Designing a nanobody against a putative gamma-glutamylcyclotransferase

The surface this nanobody covers is a largely hydrophobic patch of helices and adjoining loops, bordered by charged side chains. It belongs to a putative gamma-glutamylcyclotransferase from Actinomycetes, and the sequence may be just one domain of that protein. All structures here are computed, and every verdict on binding comes from a prediction of interface quality rather than a measurement.

Target: MSSSTSNLAATESGFSGRLGVLSSPPEPLFTYGTLMFPEVLQALLGRVPVSVEASVEGWRAVAIPDVSYPALVPGPGVARGRVLLDLRREDWPILDAYENTIYDLRPLDVTPTEHRAVAYVCPTSDGLTDVDWDRERFAAEELADFAPRCARWRELAFP

Starting nanobody: QVQLVESGGGLVQAGGSLRLSCAASGIISNIAYMGWYRQAPGKERELVAGIYIGSGLIYYADSVKGRFTISRDNAKNTVYLQMNSLKPEDTAVYYCAALSGSSSLDDYWGQGTQVTVSS

Here is the predicted structure of the unmutated complex.
Amino acid sequence: MSSSTSNLAATESGFSGRLGVLSSPPEPLFTYGTLMFPEVLQALLGRVPVSVEASVEGWRAVAIPDVSYPALVPGPGVARGRVLLDLRREDWPILDAYENTIYDLRPLDVTPTEHRAVAYVCPTSDGLTDVDWDRERFAAEELADFAPRCARWRELAFP
Amino acid sequence: QVQLVESGGGLVQAGGSLRLSCAASGIISNIAYMGWYRQAPGKERELVAGIYIGSGLIYYADSVKGRFTISRDNAKNTVYLQMNSLKPEDTAVYYCAALSGSSSLDDYWGQGTQVTVSS
């Protein structure tokens, strides 16, 4: 069996797998968790993409028991975050590998932009809390250790 | 929480073939990537081939392109490395690794399997 010998840095061919839902050019990404932080983006991508504040009505970023990152689920209220506007084609495989494999990548209507963005959403509420994720606590208590771990992870998976 | 067991190493003549297997067990739902690394005596560990679970993309090091093929059996949670046209410079301990994504940013490693290619 011959598998593709393409280098991810060469950015040939169309996306497959979960990324197959993306248009050409890909939609902006709405972030609501760890990807909102410049330190994490720098560690994963080697740069901080241009971003703007945004929100999505009818969604919540909720805490998950025993872990430091949130899940985005349907619910009353508004999930606040940032839209990454200038992601490059080569950034997407890195971000997709970073994101939990059980999440769906779906278009969402973000405010204040009129264009649909995509977001990684949790397809089920099973095993989640009814508590909003505390981004300020994450920034104060976990980010300094989390970002170097992202950098190490990046080097292992995408040398 | 994830255990990896490699098999399939051994001694082979140059030009020959081997197939390595890496069976994953434990809590594997959060694994975003599995790959093969190798370390020859006196050298740093290097990535040989990897497969990204979500996108399905496959990476190969330049030194093995066209000779090695990585594949995955989802039902058995097993990743394979088919190594053809082996050369003495492929001699190394081969390690399987699995990486979780944002859920924990953990890396899991097998114990390694020796591959020796004789001329």

Numbering runs sequentially along each chain and follows no antibody scheme. At the start, the binder's CDR3 lies against the target's Tyr98 and the helical residues between Phe146 and Ala157. CDR2 reaches the N-terminal region, Pro93 and Phe158, CDR1 meets Ala97, Thr101 and Ala157, and two framework residues contact Leu156 and Pro159. Each trial changes binder residues in the template, the best design so far, and is compared with it.

Trial 1. Changing Ser100 to Ile in CDR3 is predicted to be beneficial. The position hydrogen-bonds to the target's Trp153 through its backbone both before and after, so the contacts do not explain the gain. A beta-branched side chain may steady the loop by restricting its backbone. Ile100 enters the template.

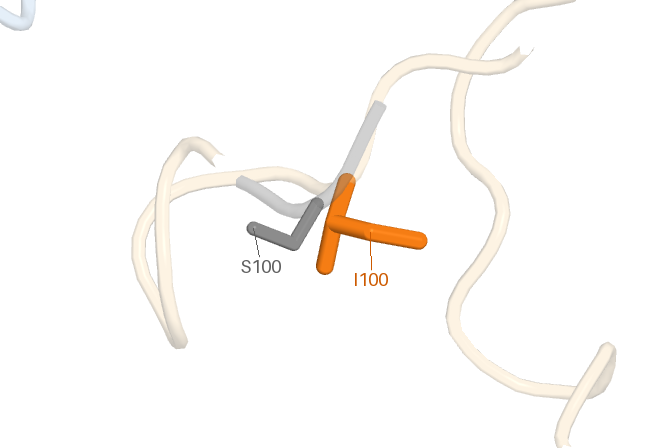
Ser100 to Ile, with no target residue near enough to draw; in the close-ups the old side chain is gray, the new one orange and target residues blue. Only one of the repeated predictions is pictured each time, with dashes for its possible hydrogen bonds; only those that persist from model to model count as bonds in the text.

Trial 2. With Tyr52 to Trp in CDR2, predicted binding is sharply reduced. The tyrosine rests against the target's Ala97, Ala157 and Phe158. The indole keeps these and adds Trp153, and the binder's Tyr59 picks up the target's Pro159. But CDR1 loses its hydrogen bond from Ser29 to the target's Thr101 and the packing of Ala32 on the target's Ala97. The larger ring probably fits only by displacing its neighbours, and Tyr52 stays.

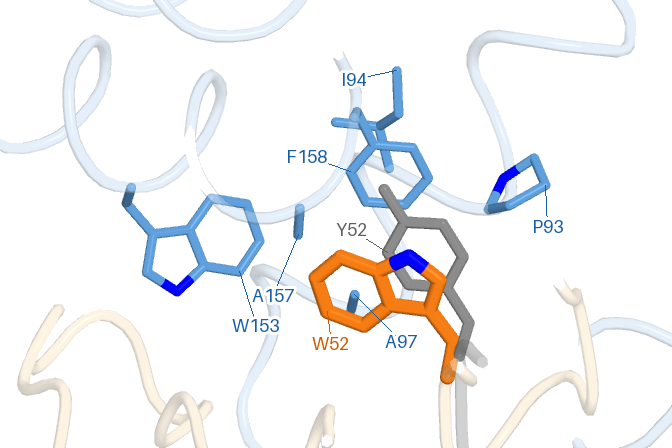
Tyr52 to Trp, with the target's Pro93, Ile94, Ala97, Trp153, Ala157 and Phe158.

Trial 3. Asp107 to Tyr, in CDR3, is predicted to be strongly deleterious. The aspartate forms a salt bridge with the target's Arg152 and lies against Leu156. Tyrosine touches both but has no charge to offer the arginine, which is the likely cost. The binder's Tyr33 also slips off the target's Ala157. The template keeps Asp107.

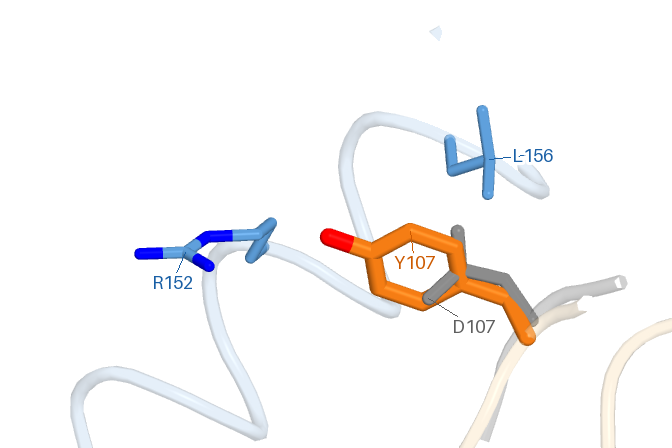
Asp107 to Tyr, beside the target's Arg152 and Leu156.

Trial 4. Gly101 to Tyr in CDR3 greatly reduces predicted binding. The glycine only grazes the target's Ala97, Tyr98 and Trp153, whereas the ring spreads over Ala97, Glu99, Asn100 and Thr101. The binder's Asp106 also gains a salt bridge to the target's Arg149. These added contacts cannot account for the drop; perhaps the loop needs glycine's small size or backbone freedom. The change is discarded.

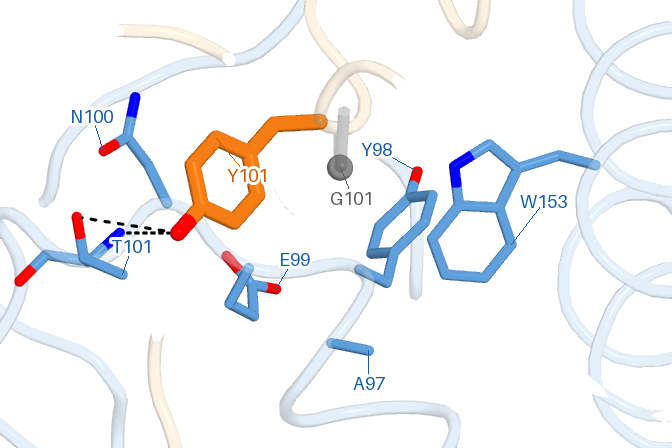
Gly101 to Tyr, among the target's Ala97, Tyr98, Glu99, Asn100, Thr101 and Trp153.

Trial 5. For Leu105 to Ile in CDR3, the prediction is strongly deleterious. Leucine sits in a pocket formed by the target's Tyr98, Phe146, Arg149, Cys150 and Trp153. Isoleucine, branching nearer the backbone, no longer reaches Tyr98. The binder's Ser102 loses a hydrogen bond to that tyrosine's backbone, and its Ala32 and Tyr33 lose their packing. New contacts from the binder's Leu57 and Asp106 to the target's Leu8 and Arg149, respectively, do not compensate. The pocket seems to select for shape as well as hydrophobicity, and leucine is retained.

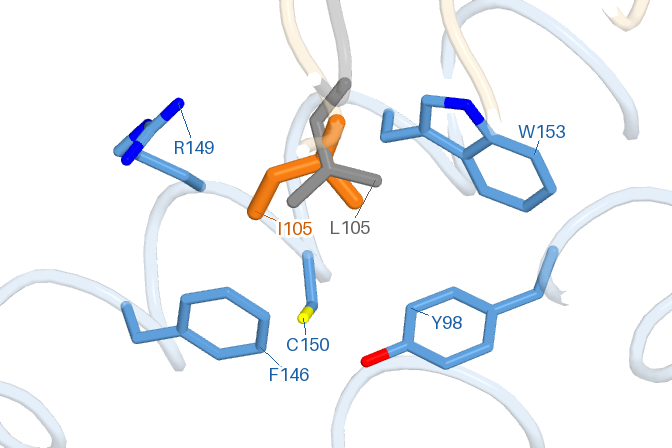
Leu105 to Ile, with the target's Tyr98, Phe146, Arg149, Cys150 and Trp153.

Trial 6. Tyr33 to Val in CDR1, together with Tyr52 to Arg in CDR2, leaves predicted binding much reduced. Both tyrosines lie against the target's Ala157, with Tyr52 also covering Ala97 and Phe158. The variant cannot be placed reliably on the target, so there are no new contacts to read. A charge on this nonpolar patch is a plausible problem, but the two changes cannot be separated. Neither is kept.

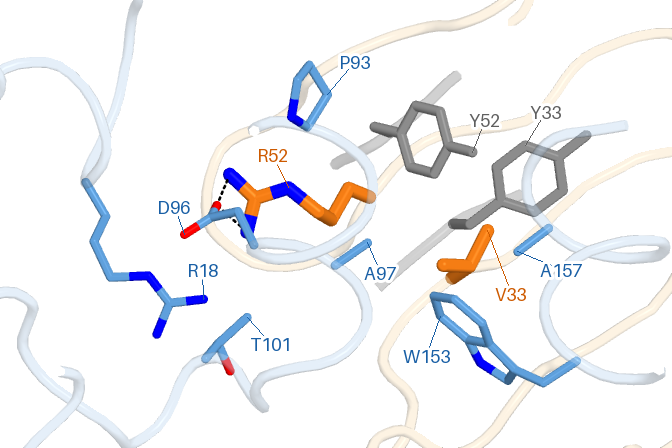
Tyr52 to Arg and Tyr33 to Val, with the target's Arg18, Pro93, Asp96, Ala97, Thr101, Trp153 and Ala157.

Trial 7. Asp107 to Gly is predicted to be highly deleterious. Glycine makes no lasting contact, giving up both the salt bridge to the target's Arg152 and the packing on Leu156. Since tyrosine preserves the packing and also fares badly, the charge is probably what matters. The template stands.

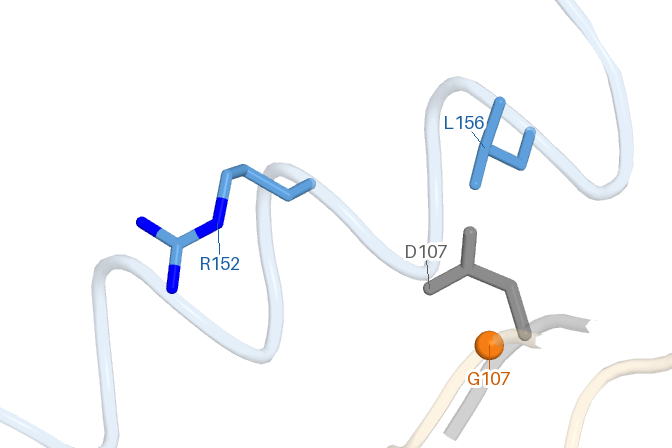
Asp107 to Gly, beside the target's Arg152 and Leu156.

Trial 8. Predicted binding falls steeply with Tyr59 to Glu in CDR2 and Leu105 to Val in CDR3. Tyr59 has no stable target contact in the template, while Leu105 fills the pocket between the target's Tyr98 and Trp153. The variant has no dependable binding mode. Valine, shorter than isoleucine and likewise beta-branched, is the natural suspect, although the glutamate may contribute. Both changes are dropped.

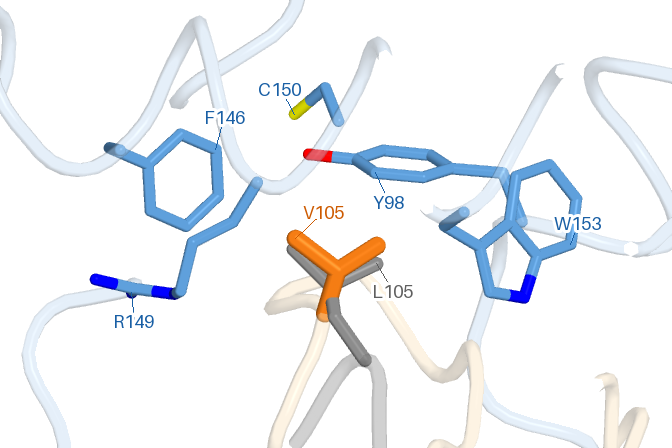
Leu105 to Val, with the target's Tyr98, Phe146, Arg149, Cys150 and Trp153.

Trial 9. Leu105 to Lys is predicted to be severely deleterious. The leucine's pocket contacts give way to a complex too uncertain to interpret. Lysine would bring a positive charge among aromatic rings and next to the target's Arg149, presumably a poor exchange for a snug hydrophobic side chain. Leu105 remains.

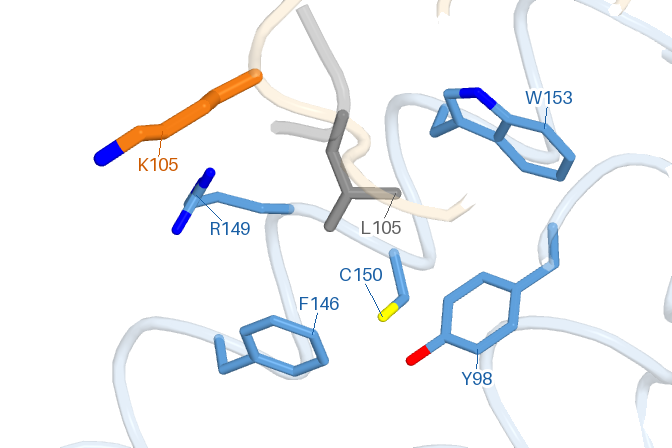
Leu105 to Lys, laid onto the template's pose, with the target's Tyr98, Phe146, Arg149, Cys150 and Trp153.

Trial 10. Combining Ala32 to Ser in CDR1 with Gly101 to Arg in CDR3 greatly reduces predicted binding. The serine keeps alanine's packing on the target's Ala97 and adds a hydrogen bond to its backbone. The arginine extends across the target's Tyr69, Tyr98, Glu99 and Asn100, bonding to the Tyr98 backbone and forming a salt bridge with Glu99. The binder's Tyr33 and Leu57 gain contacts too. However, its Ser102 loses both hydrogen bonds to the target's Tyr98, and its Leu105 loses the target's Phe146. A large residue at 101 may unseat CDR3, which would agree with trial 4, though the serine's share is unknown. Neither change is adopted.

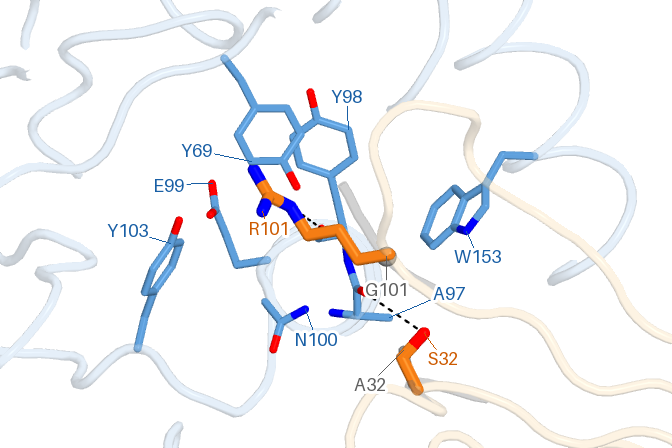
Gly101 to Arg and Ala32 to Ser, with the target's Tyr69, Ala97, Tyr98, Glu99, Asn100, Tyr103 and Trp153.

Trial 11. Leu57 to Ala in CDR2, paired with Asp107 to Gly, is predicted to be deleterious. Alanine still touches the target's Pro93, as leucine does, and the binder's Tyr52 now reaches that proline too. Gly107 again forfeits the salt bridge to the target's Arg152. The drop is milder than with Gly107 alone, so Ala57 may offset some of it, but the template is still ahead and stays.

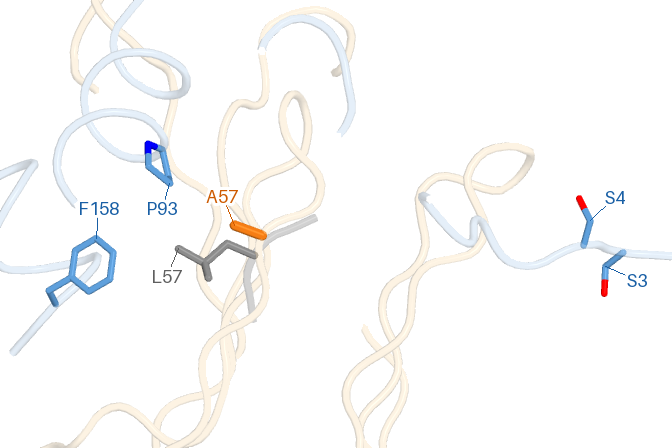
Leu57 to Ala, near the target's Ser3, Ser4, Pro93 and Phe158.

Trial 12. With Ser55 to Leu in CDR2 and Leu99 to Lys in CDR3, predicted binding is heavily reduced. In the template, the Ser55 backbone hydrogen-bonds to the target's Ser16, and Leu99 nestles against the target's Trp153, Leu156 and Ala157. No trustworthy arrangement emerges for the variant. Crowding at 55 or a charge on the hydrophobic surface beneath 99 could each be responsible. The pair is set aside.

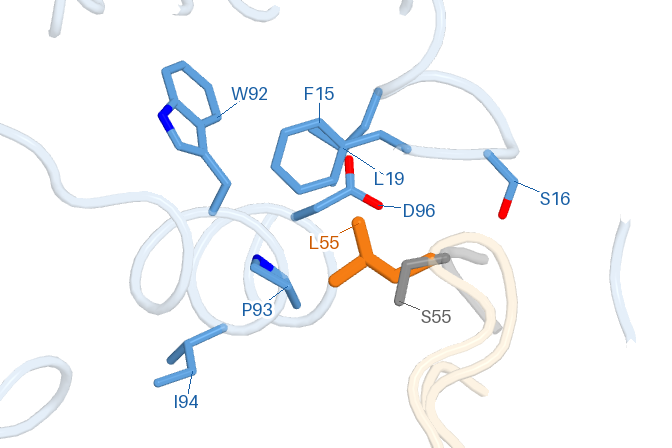
Ser55 to Leu, laid onto the template's pose, with the target's Phe15, Ser16, Leu19, Trp92, Pro93, Ile94 and Asp96.

Trial 13. Asn30 to Gly in CDR1, with Ser102 to Lys in CDR3, is predicted to be about neutral. Glycine loses the asparagine's hydrogen bond to the target's Thr101. Lysine gives up one of serine's two hydrogen bonds to the target's Tyr98 but keeps the one between backbones. It lies along the target's Tyr69, Tyr98, Glu99 and Tyr103 and forms a salt bridge with Glu99. Gain and loss may simply cancel, and the template does not change.

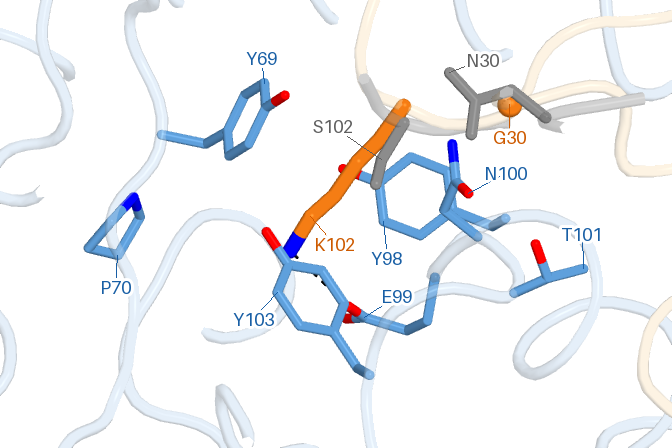
Ser102 to Lys and Asn30 to Gly, with the target's Tyr69, Pro70, Tyr98, Glu99, Asn100, Thr101 and Tyr103.

Trial 14. With Gly54 to Ser in CDR2 and Ser102 to Lys in CDR3, predicted binding is improved. The template's glycine merely brushes the target's Ser16 and Gly17, while serine makes a backbone-to-backbone hydrogen bond with Arg18, one also seen in the starting design. Lys102 repeats its contacts from trial 13, this time with the binder's Asn30 intact. Unlike Arg101, it reaches the target's Glu99 while preserving the backbone pairing of position 102 with the target's Tyr98. Neither change is tested alone, so the credit belongs to the pair, and both join the template.

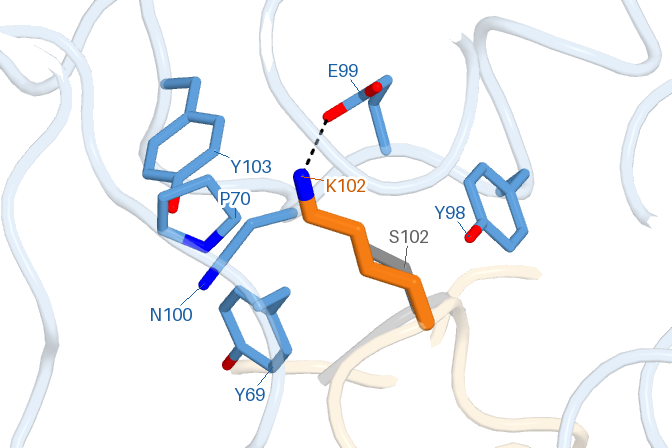
Ser102 to Lys, with the target's Tyr69, Pro70, Tyr98, Glu99, Asn100 and Tyr103.

Trial 15. Tyr33 to Met in CDR1 is predicted to be beneficial. Tyrosine packs against the target's Ala157, which methionine hardly reaches. Elsewhere, the binder's Ser54 gains another hydrogen bond to the target's Arg18, and its Leu99 loses the target's Trp153. The local contacts offer no clear explanation, though a slimmer, flexible side chain may let the loops settle better. The ring is evidently dispensable in this template, and Met33 is carried forward.

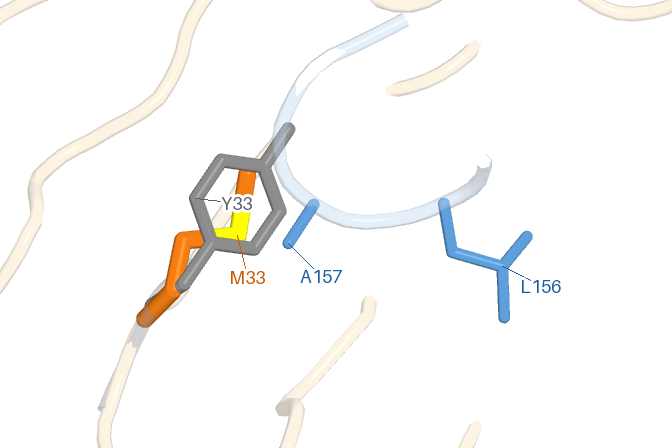
Tyr33 to Met, near the target's Leu156 and Ala157.

The best design overall carries Tyr33 to Met, Gly54 to Ser, Ser100 to Ile and Ser102 to Lys. Its predicted binding is greatly improved over the starting nanobody, and its interface is modelled with confidence.

Final nanobody: QVQLVESGGGLVQAGGSLRLSCAASGIISNIAMMGWYRQAPGKERELVAGIYISSGLIYYADSVKGRFTISRDNAKNTVYLQMNSLKPEDTAVYYCAALIGKSSLDDYWGQGTQVTVSS

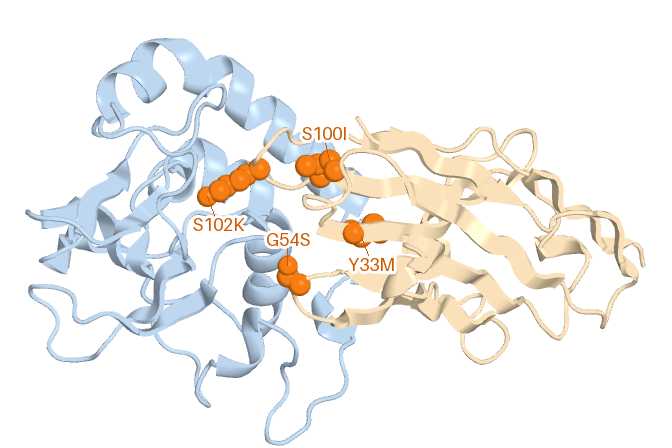
The final complex, with the target pale blue, the binder pale orange and the side chains that differ from the start as orange spheres.

Against this target, the predictions favor a CDR3 anchored by leucine at 105, in the pocket between the target's Tyr98 and Trp153, and by aspartate at 107, facing the target's Arg152. They also favor glycine at binder position 101, isoleucine at 100 and methionine at 33. The binder's Tyr52 and Leu99 cover the nonpolar surface around the target's Ala157, although Leu99 is never varied alone. At the edges, Ser54 and Lys102 are favored as a pair, the first hydrogen-bonding to the target's Arg18 and the second pairing with its Glu99.

The predictions disfavor beta-branched or positively charged residues at 105, loss of the acid at 107, bulk at 101 and a larger ring at 52. Positive charge at 52 or 99 is also suspect, on the weaker evidence of paired changes. Extra contacts are a poor guide here, since several variants that gain them are predicted to bind much less well, often while losing contacts already in place.